Side-chain swaps in a minibinder against a Methanogenium HEAT repeat domain-containing protein

Target sequence: MHTTDGKKEEMFAYFIRNLTSDNPSLRWGAAHSLGRMNDSRAIVPLIVLLKDPDWRVRFKAVWALGQLGDASVLPFLLRLSNDESDTVRDSVIEAKNDILRRSSLKKR

Starting binder, 91 residues: NRRRRDDDDEEEEEEENLEAARIILQMLRVEIRQLRRLIRLLRRIDRDDDDDDDEKGRKKRKKIIFDIRDYVLAIVFLLKAARYFLRKDDD

Predicted starting complex, target first:
């Protein structure tokens, strides 16, 4: 295990911890960063974030799951199809399309 | 080796903290690349704006601006993360 991998794990833990911050901007930023890190361990915490009271955070959780998730997250995303926020509803459509496109390319 | 471990441990910790900053800078490069792409696209749309009343053009412009804001906020968060890891060295 390389030193770089150890610091990447510390950064991952820092982002996971910020998903429960009192500050919605920190929850948002953590979700965005986790969506970039391509680490499937973030999927379950991000699913929890889909119930966040702040629509900006829900939007980013949907986006991040679109980046990381497979078809198994689709039922959770589709629960937000009637979200009060137009941006969240649109992001569900985009995340669903991203997941399905990736699944079609992998064939597995 | 044991006697140099304390000095080596401090240097290794500093290098590991700098490595965290390097990883965050690589993540920033992704966000900045997307931001630059969108800013160039927006400038192209504004230069070719002979369709002031085009509803499709206005919606495309609004989406680009929304995405630009999104990437700026991601940059702000990553800078906070970088400050957190760099401050661990000093205190």
């Amino acid at each position: 295990m390389h030193t770089t991998d150890g610091k990447k794990e510390e950064m991952f833990a820092y982002f996971i911890r910020n998903l429960t911050s009192d500050n919605p901007s920190l929850r948002w930023g953590a979700a965005h960063s986790l969506g970039r890190m391509n680490d499937s361990r973030a999927i379950v915490p991000l699913i929890v974030l889909l119930k966040d009271p702040d629509w900006r955070v829900r939007f980013k959780a949907v986006w991040a799951l679109g980046q990381l998730g497979d078809a198994s997250v689709l039922p959770f995303l589709l629960r937000l199809s009637n979200d009060e926020s137009d941006t969240v509803r649109d992001s569900v459509i985009e995340a669903k399309n991203d997941i399905l496109r990736r699944s079609s390319l992998k064939k597995r | 080796n044991r006697r140099r471990r304390d000095d080596d441990d401090e240097e290794e910790e500093e290098e590991e903290n700098l490595e965290a900053a390097r990883i965050i800078l690589q993540m920033l490069r992704v966000e900045i690349r997307q931001l630059r792409r969108l800013i160039r696209l927006l400038r192209r749309i504004d230069r070719d704006d002979d369709d002031d009343d085009d509803e499709k053009g206005r919606k495309k412009r609004k989406k680009i601006i929304f995405d630009i804001r999104d990437y700026v906020l991601a940059i702000v968060f990553l800078l906070k993360a970088a400050r957190y890891f760099l401050r661990k060295d000093d205190d």

The site on this HEAT repeat protein is a helical surface, met by two binder helices. Target M11, Y14, F15, L26 and W28 offer nonpolar packing, along with the small G29 and A30, while K7, R17, N18, H32, R36, K60 and E94 offer polar or charged groups. All structures and outcomes here are computed, so each change in binding is a prediction rather than a measurement. Every variant is compared with its parent, the best design up to that point.

1. D70L lowers predicted affinity sharply. In the parent, D70 on binder helix 2 rests against target W28 and forms a salt bridge with target K60. The variant has no reliable pose, so its contacts are unknown. Leucine could still offer nonpolar packing but cannot pair with lysine, which makes the missing charge a likely cause.

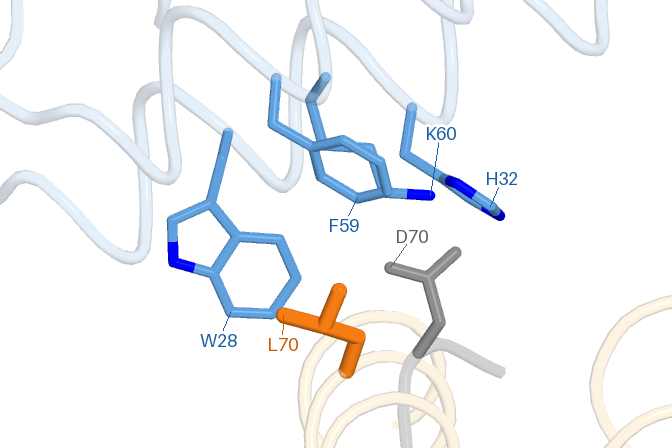
D70L near target W28, H32, F59 and K60, with the old side chain gray, the new one orange and target residues blue. Each close-up shows one of several predicted models, with close polar atoms joined by dashes; the description keeps to bonds found in a majority of the models.

2. E31R and L78N together bring a large decrease in predicted affinity. Binder E31, on helix 1, hydrogen-bonds to target H32 and pairs with target R36, while L78 on helix 2 only grazes target F15 and S33. The variant cannot be placed confidently. Arginine may repel R36, and asparagine may suit the neighborhood of F15 poorly, but the two effects cannot be separated here.

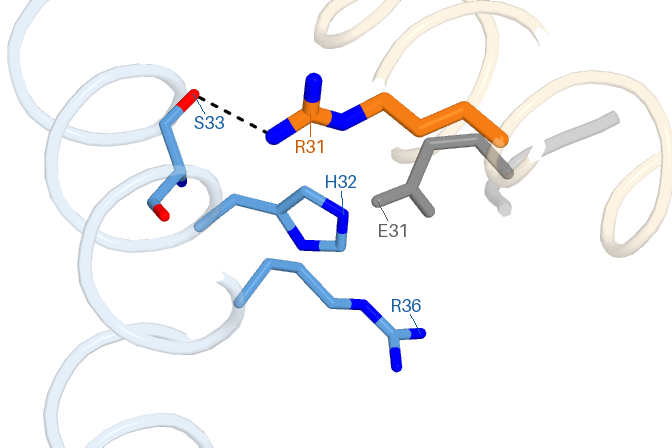
E31R beside target H32, S33 and R36.

3. With F77L, predicted affinity falls steeply. The parent's F77, on helix 2, lies against target F15, L26, G29 and A30. Glycine and alanine leave room for a broad ring to approach the target helix closely. No dependable pose emerges for the variant, but the smaller, branched leucine probably fills that space less well.

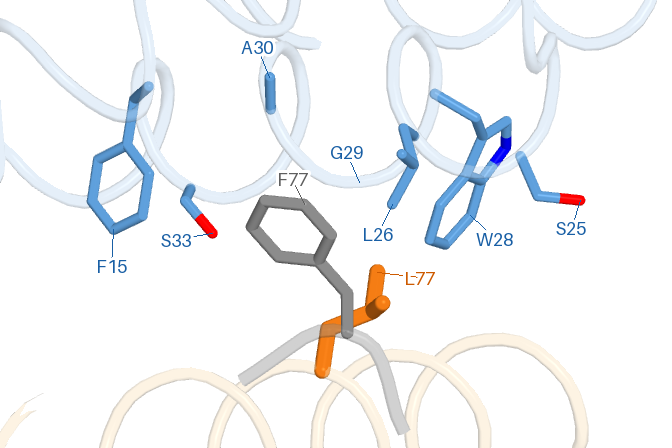
F77L, overlaid on the parent's pose, with target F15, L26, W28, G29 and A30.

4. Combining I23Q with F77L also decreases predicted affinity greatly. Binder I23, on helix 1, makes a nonpolar contact with target M11, where glutamine would introduce a polar amide. The binding mode is uncertain, and because F77L is so damaging alone, this says little about position 23.

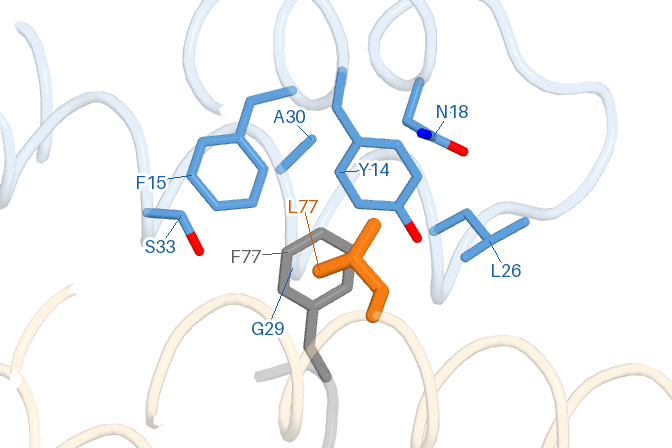
F77L among target Y14, F15, N18, L26, G29 and A30.

5. E16N plus E31H gives a large drop in predicted affinity. On the parent's helix 1, E16 leans on target T3 and K7, and E31 engages target H32 and R36. The new contacts cannot be assigned. Histidine is mostly uncharged at neutral pH, so losing the R36 salt bridge is a plausible cost, although E16N may contribute.

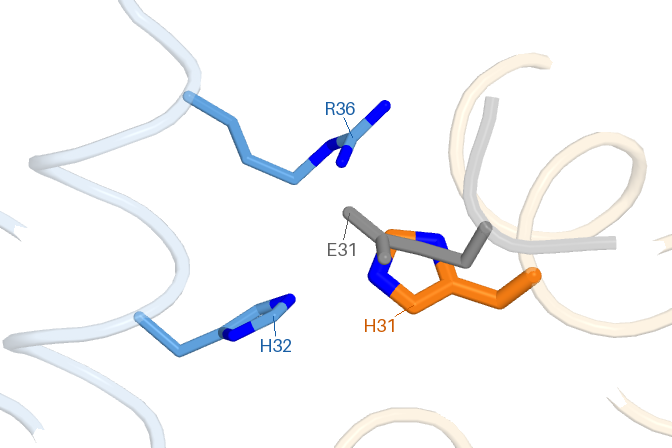
E31H next to target H32 and R36.

6. Predicted affinity decreases heavily with D70A. Alanine removes the carboxylate that pairs with target K60 and offers less surface to target W28, and no trustworthy pose results. Since a small nonpolar residue fares badly here just as leucine does, lost charge is a better explanation than crowding.

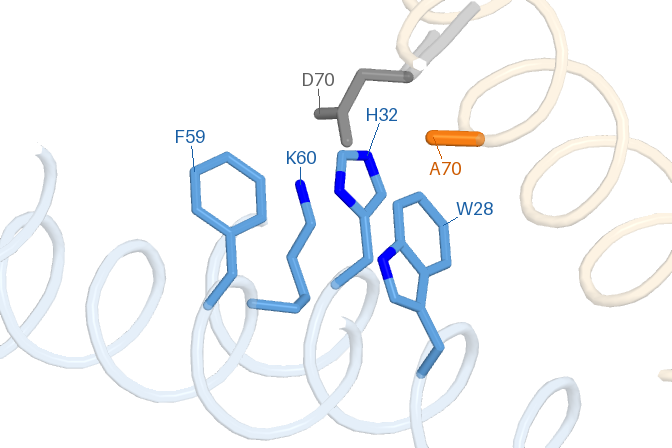
D70A with target W28, H32, F59 and K60.

7. A81R sharply reduces predicted affinity. Binder A81, on helix 2, sets its methyl group against target Y14. The variant has no well-defined placement, but a long, charged arginine probably cannot fit where the helices approach this closely.

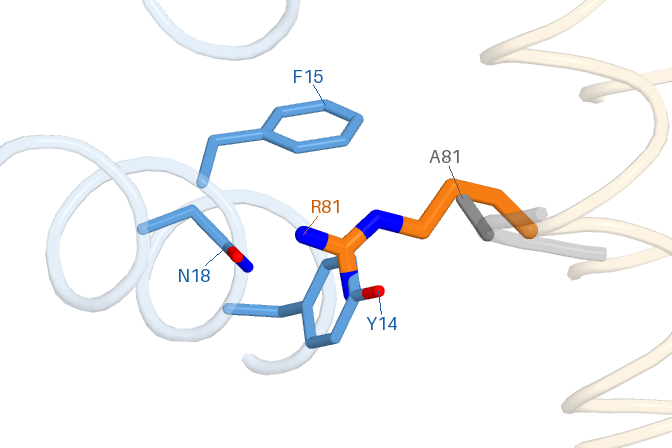
A81R, superimposed on the parent's pose, near target Y14, F15 and N18.

8. For L73Y with A74G, the decrease in predicted affinity is large. Both helix 2 residues contact target W28 in the parent, and A74 also meets target H32. Tyrosine adds bulk, while glycine removes a packing methyl group and tends to loosen helices. Either could be responsible, and the modelled complex is too uncertain to distinguish them.

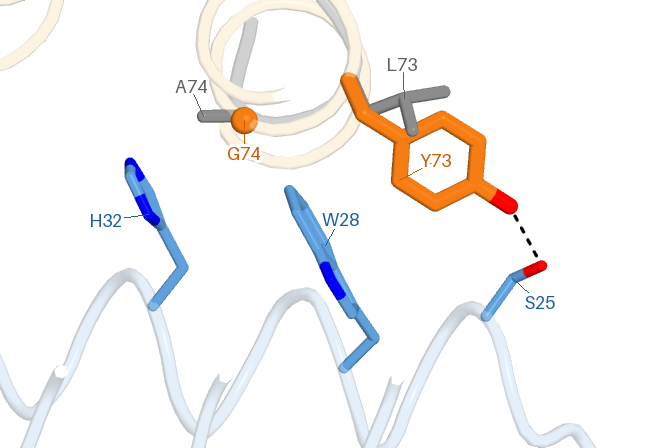
L73Y and A74G beside target S25, W28 and H32.

9. L78E decreases predicted affinity by a wide margin. The parent's L78 only brushes target F15 and S33, and the variant lacks a reliable pose, so direct contacts don't explain the loss. Glutamate may put a charge somewhere poorly hydrated, or leucine may help hold the binder's own helices together.

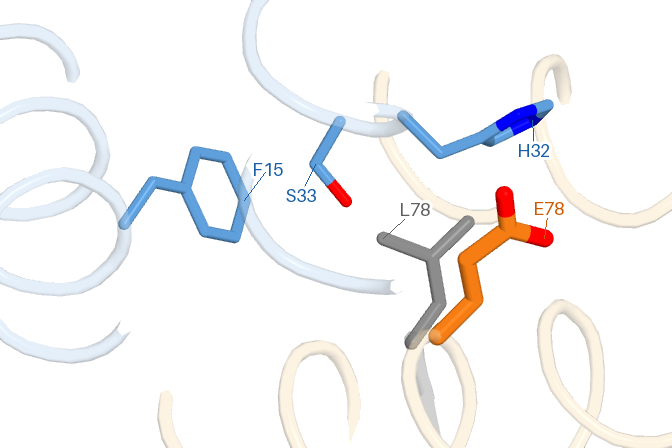
L78E near target F15, H32 and S33.

10. F77Y increases predicted affinity. Tyrosine keeps the ring's contacts with target F15, L26, G29 and A30 and adds a hydrogen bond to target N18. The gain probably comes from giving the new hydroxyl a partner while preserving the aromatic packing that leucine cannot supply. F77Y is carried forward into the new parent.

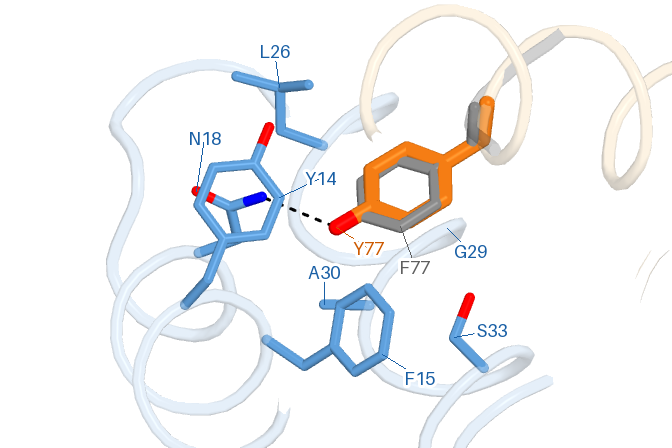
F77Y among target F15, N18, L26, G29 and A30.

11. With E31K, predicted affinity drops far below the parent's. Binder E31 both hydrogen-bonds to target H32 and pairs with target R36, whereas lysine would bring a positive charge toward that arginine. The variant's contacts are unresolved, but this single swap supports the inference that losing the acid also hurts variants 2 and 5.

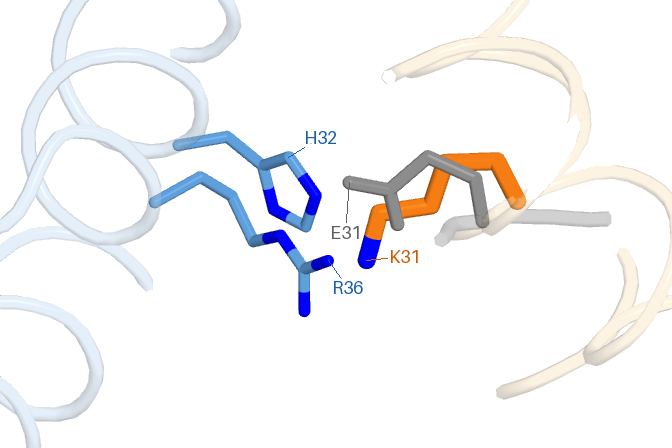
E31K alongside target H32 and R36.

12. E16Y leaves predicted affinity about the same. In the current parent, E16 rests on target T3, while the tyrosine only skims target K7. Trading one minor contact for another seems to matter little at this end of helix 1, and the parent keeps E16.

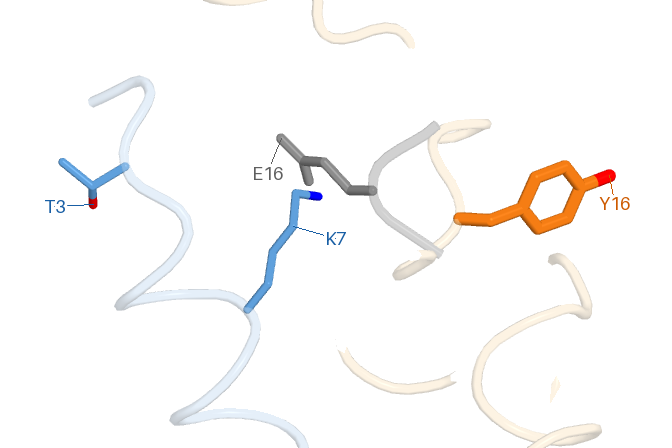
E16Y near target T3 and K7.

13. L73I and Y84F together cause a steep decrease in predicted affinity. On the parent's helix 2, L73 contacts target W28, and Y84 lies against target Y14 while hydrogen-bonding to target R17. Phenylalanine lacks the hydroxyl, and isoleucine branches closer to the backbone, which may spoil the fit with W28. With two swaps and no convincing pose, neither can take the blame alone.

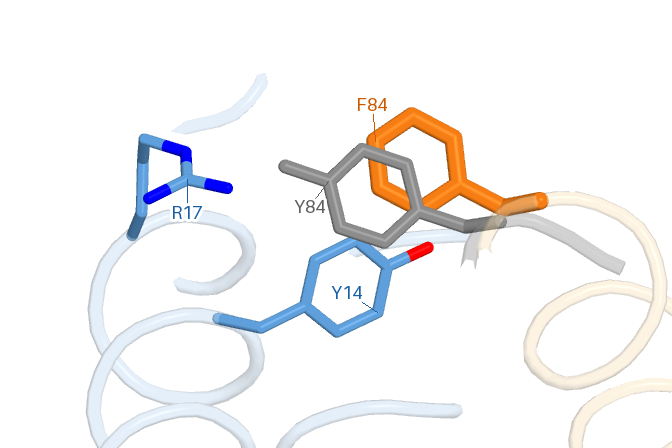
Y84F beside target Y14 and R17.

14. Predicted affinity is essentially unchanged by I23Y. The tyrosine retains the contact with target M11 and also reaches target K8, while binder E16 loses its contact with target T3. Position 23 apparently has room for a larger side chain without a net benefit, and the swap is not kept.

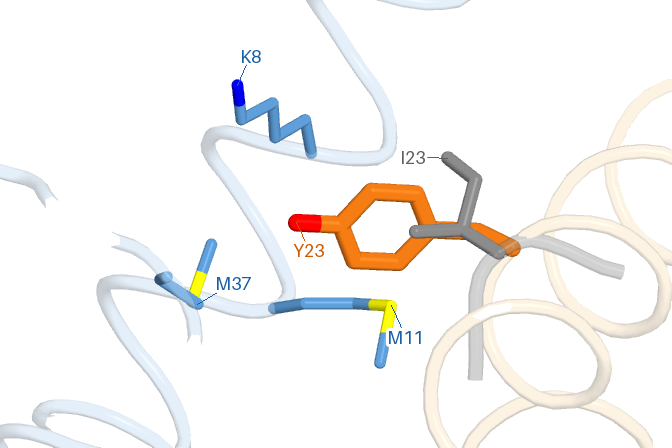
I23Y with target K8, M11 and M37.

15. Y84G produces a large decrease in predicted affinity. Glycine makes no stable target contact, giving up both the packing against target Y14 and the hydrogen bond to target R17. Binder E16, I24 and F85 also lose contacts with target T3, M11 and E10, respectively. Removing the ring, perhaps with added helix flexibility, seems to unsettle this end of the interface.

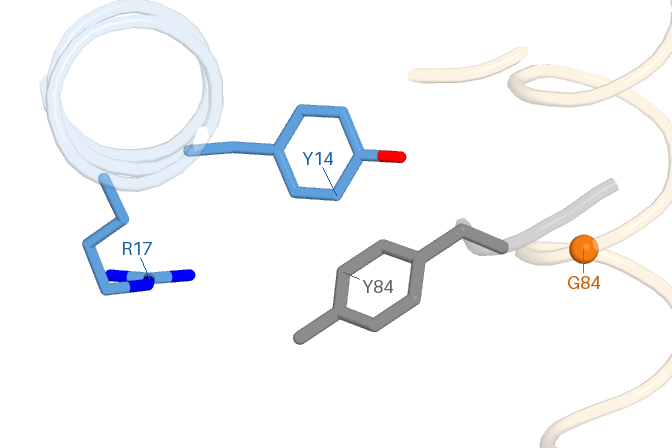
Y84G next to target Y14 and R17.

16. Pairing I24Y with M27G lowers predicted affinity greatly. On the parent's helix 1, I24 meets target M11 and M27 spans target F15 and S33. Tyrosine might crowd the first spot, and glycine might leave a cavity at the second. The variant cannot be positioned reliably, and neither swap is isolated.

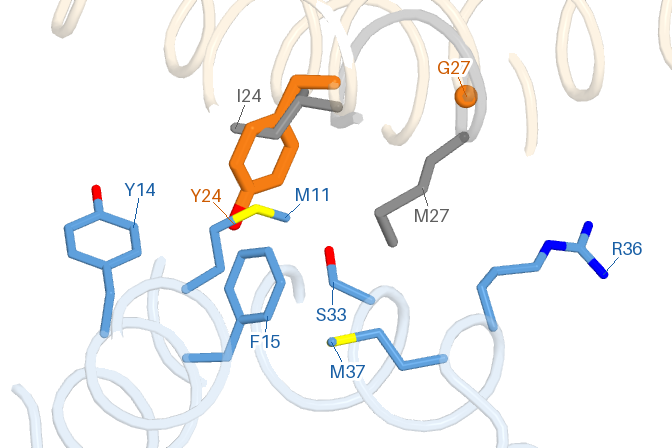
I24Y and M27G, overlaid on the parent's pose, with target M11, Y14, F15 and S33.

17. Predicted affinity increases with E19A. The parent's E19, on helix 1, hardly reaches target T4, whereas alanine sits against target T3, T4 and K7. A small, helix-favoring residue may let the surfaces come closer without the cost of stripping water from a carboxylate. E19A joins F77Y in the parent.

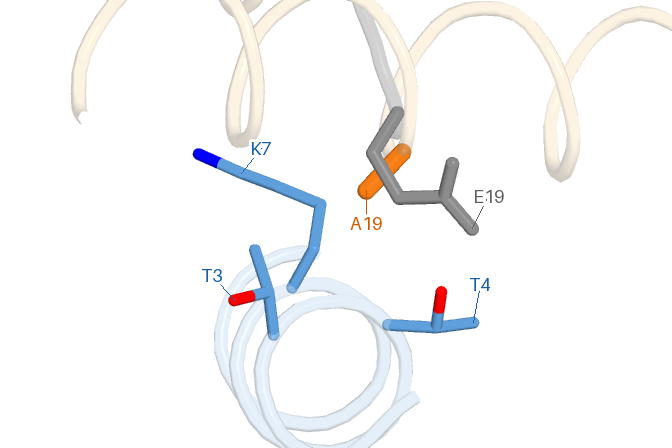
E19A beside target T3, T4 and K7.

18. K63R with K80I raises predicted affinity. On binder helix 2, K63 has only a glancing contact with target E94, while R63 forms a salt bridge to it. Position 80 merely brushes target Y14 and L26 before and after, and binder K88 comes close to the like-charged target K7. The salt bridge is the most visible explanation, but neither swap is tested alone. Both are carried forward.

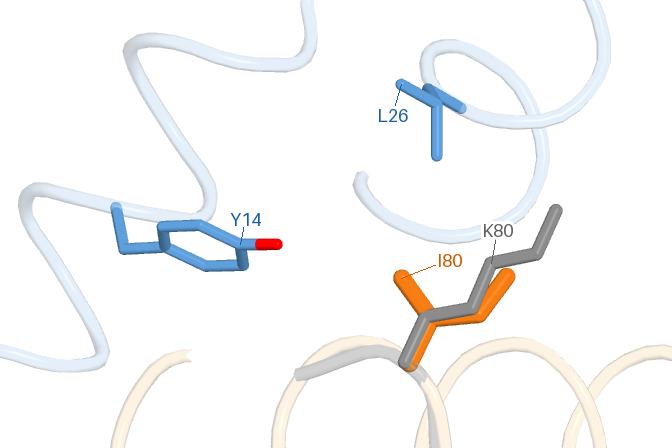
K80I near target Y14 and L26.

19. E15R plus A74P sharply decreases predicted affinity. The parent's E15, on helix 1, scarcely contacts target T3, while A74 fits against target W28 and H32. Proline lacks the backbone NH needed for a helical hydrogen bond and could distort helix 2 there. That makes it the likelier culprit, though the pose is uncertain and E15R cannot be excluded.

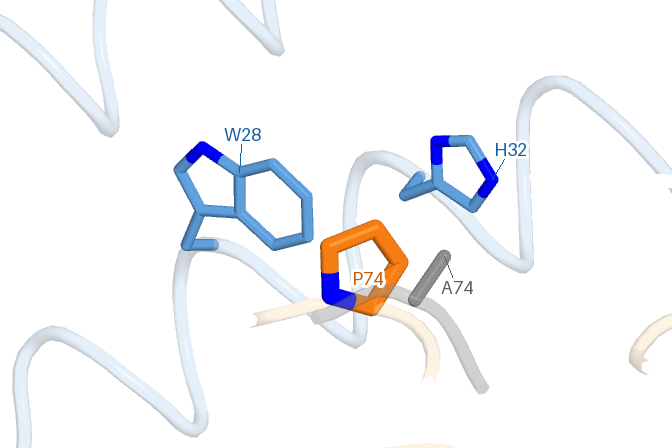
A74P with target W28 and H32.

The best design overall is variant 18, which carries E19A, K63R, F77Y and K80I and has a much higher predicted affinity than the start, with a confidently modelled interface.

Final sequence: NRRRRDDDDEEEEEEENLAAARIILQMLRVEIRQLRRLIRLLRRIDRDDDDDDDEKGRKKRKRIIFDIRDYVLAIVYLLIAARYFLRKDDD

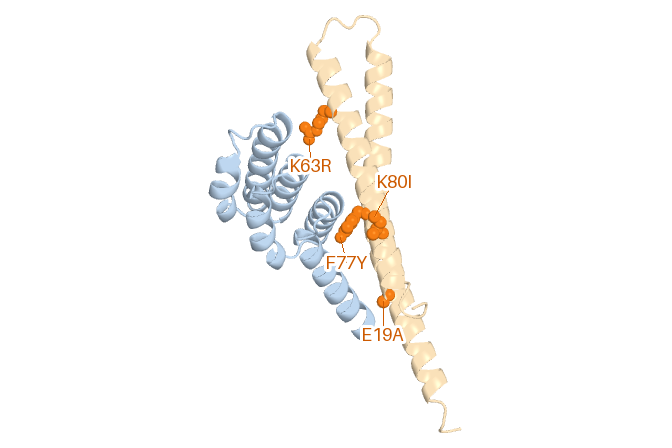
The whole final complex, with the target pale blue, the binder pale orange and side chains that differ from the start as orange spheres.

So what does this target want? The predictions favor an aromatic ring at binder position 77 over target G29 and A30, preferably tyrosine, which also reaches target N18. They favor acids at binder 31 and 70, facing target R36 and K60. Tyrosine at binder 84 is worth keeping against target Y14, although its hydrogen bond to target R17 is absent from the final model.

Around these, the predictions favor alanine at binder 19 and 81, leucine at 78 despite its light contact, and R63 with I80 as a pair. Binder I24, M27, L73 and A74 supply nonpolar packing, though their individual importance is unresolved. Binder positions 16 and 23 each accept tyrosine without gain. The swaps to avoid, on these predictions, are those that neutralize or reverse either key acid, remove the ring at 77 or 84, or add charge at 78 or 81. Every variant that puts glycine or proline into the contacting helices also loses much predicted affinity.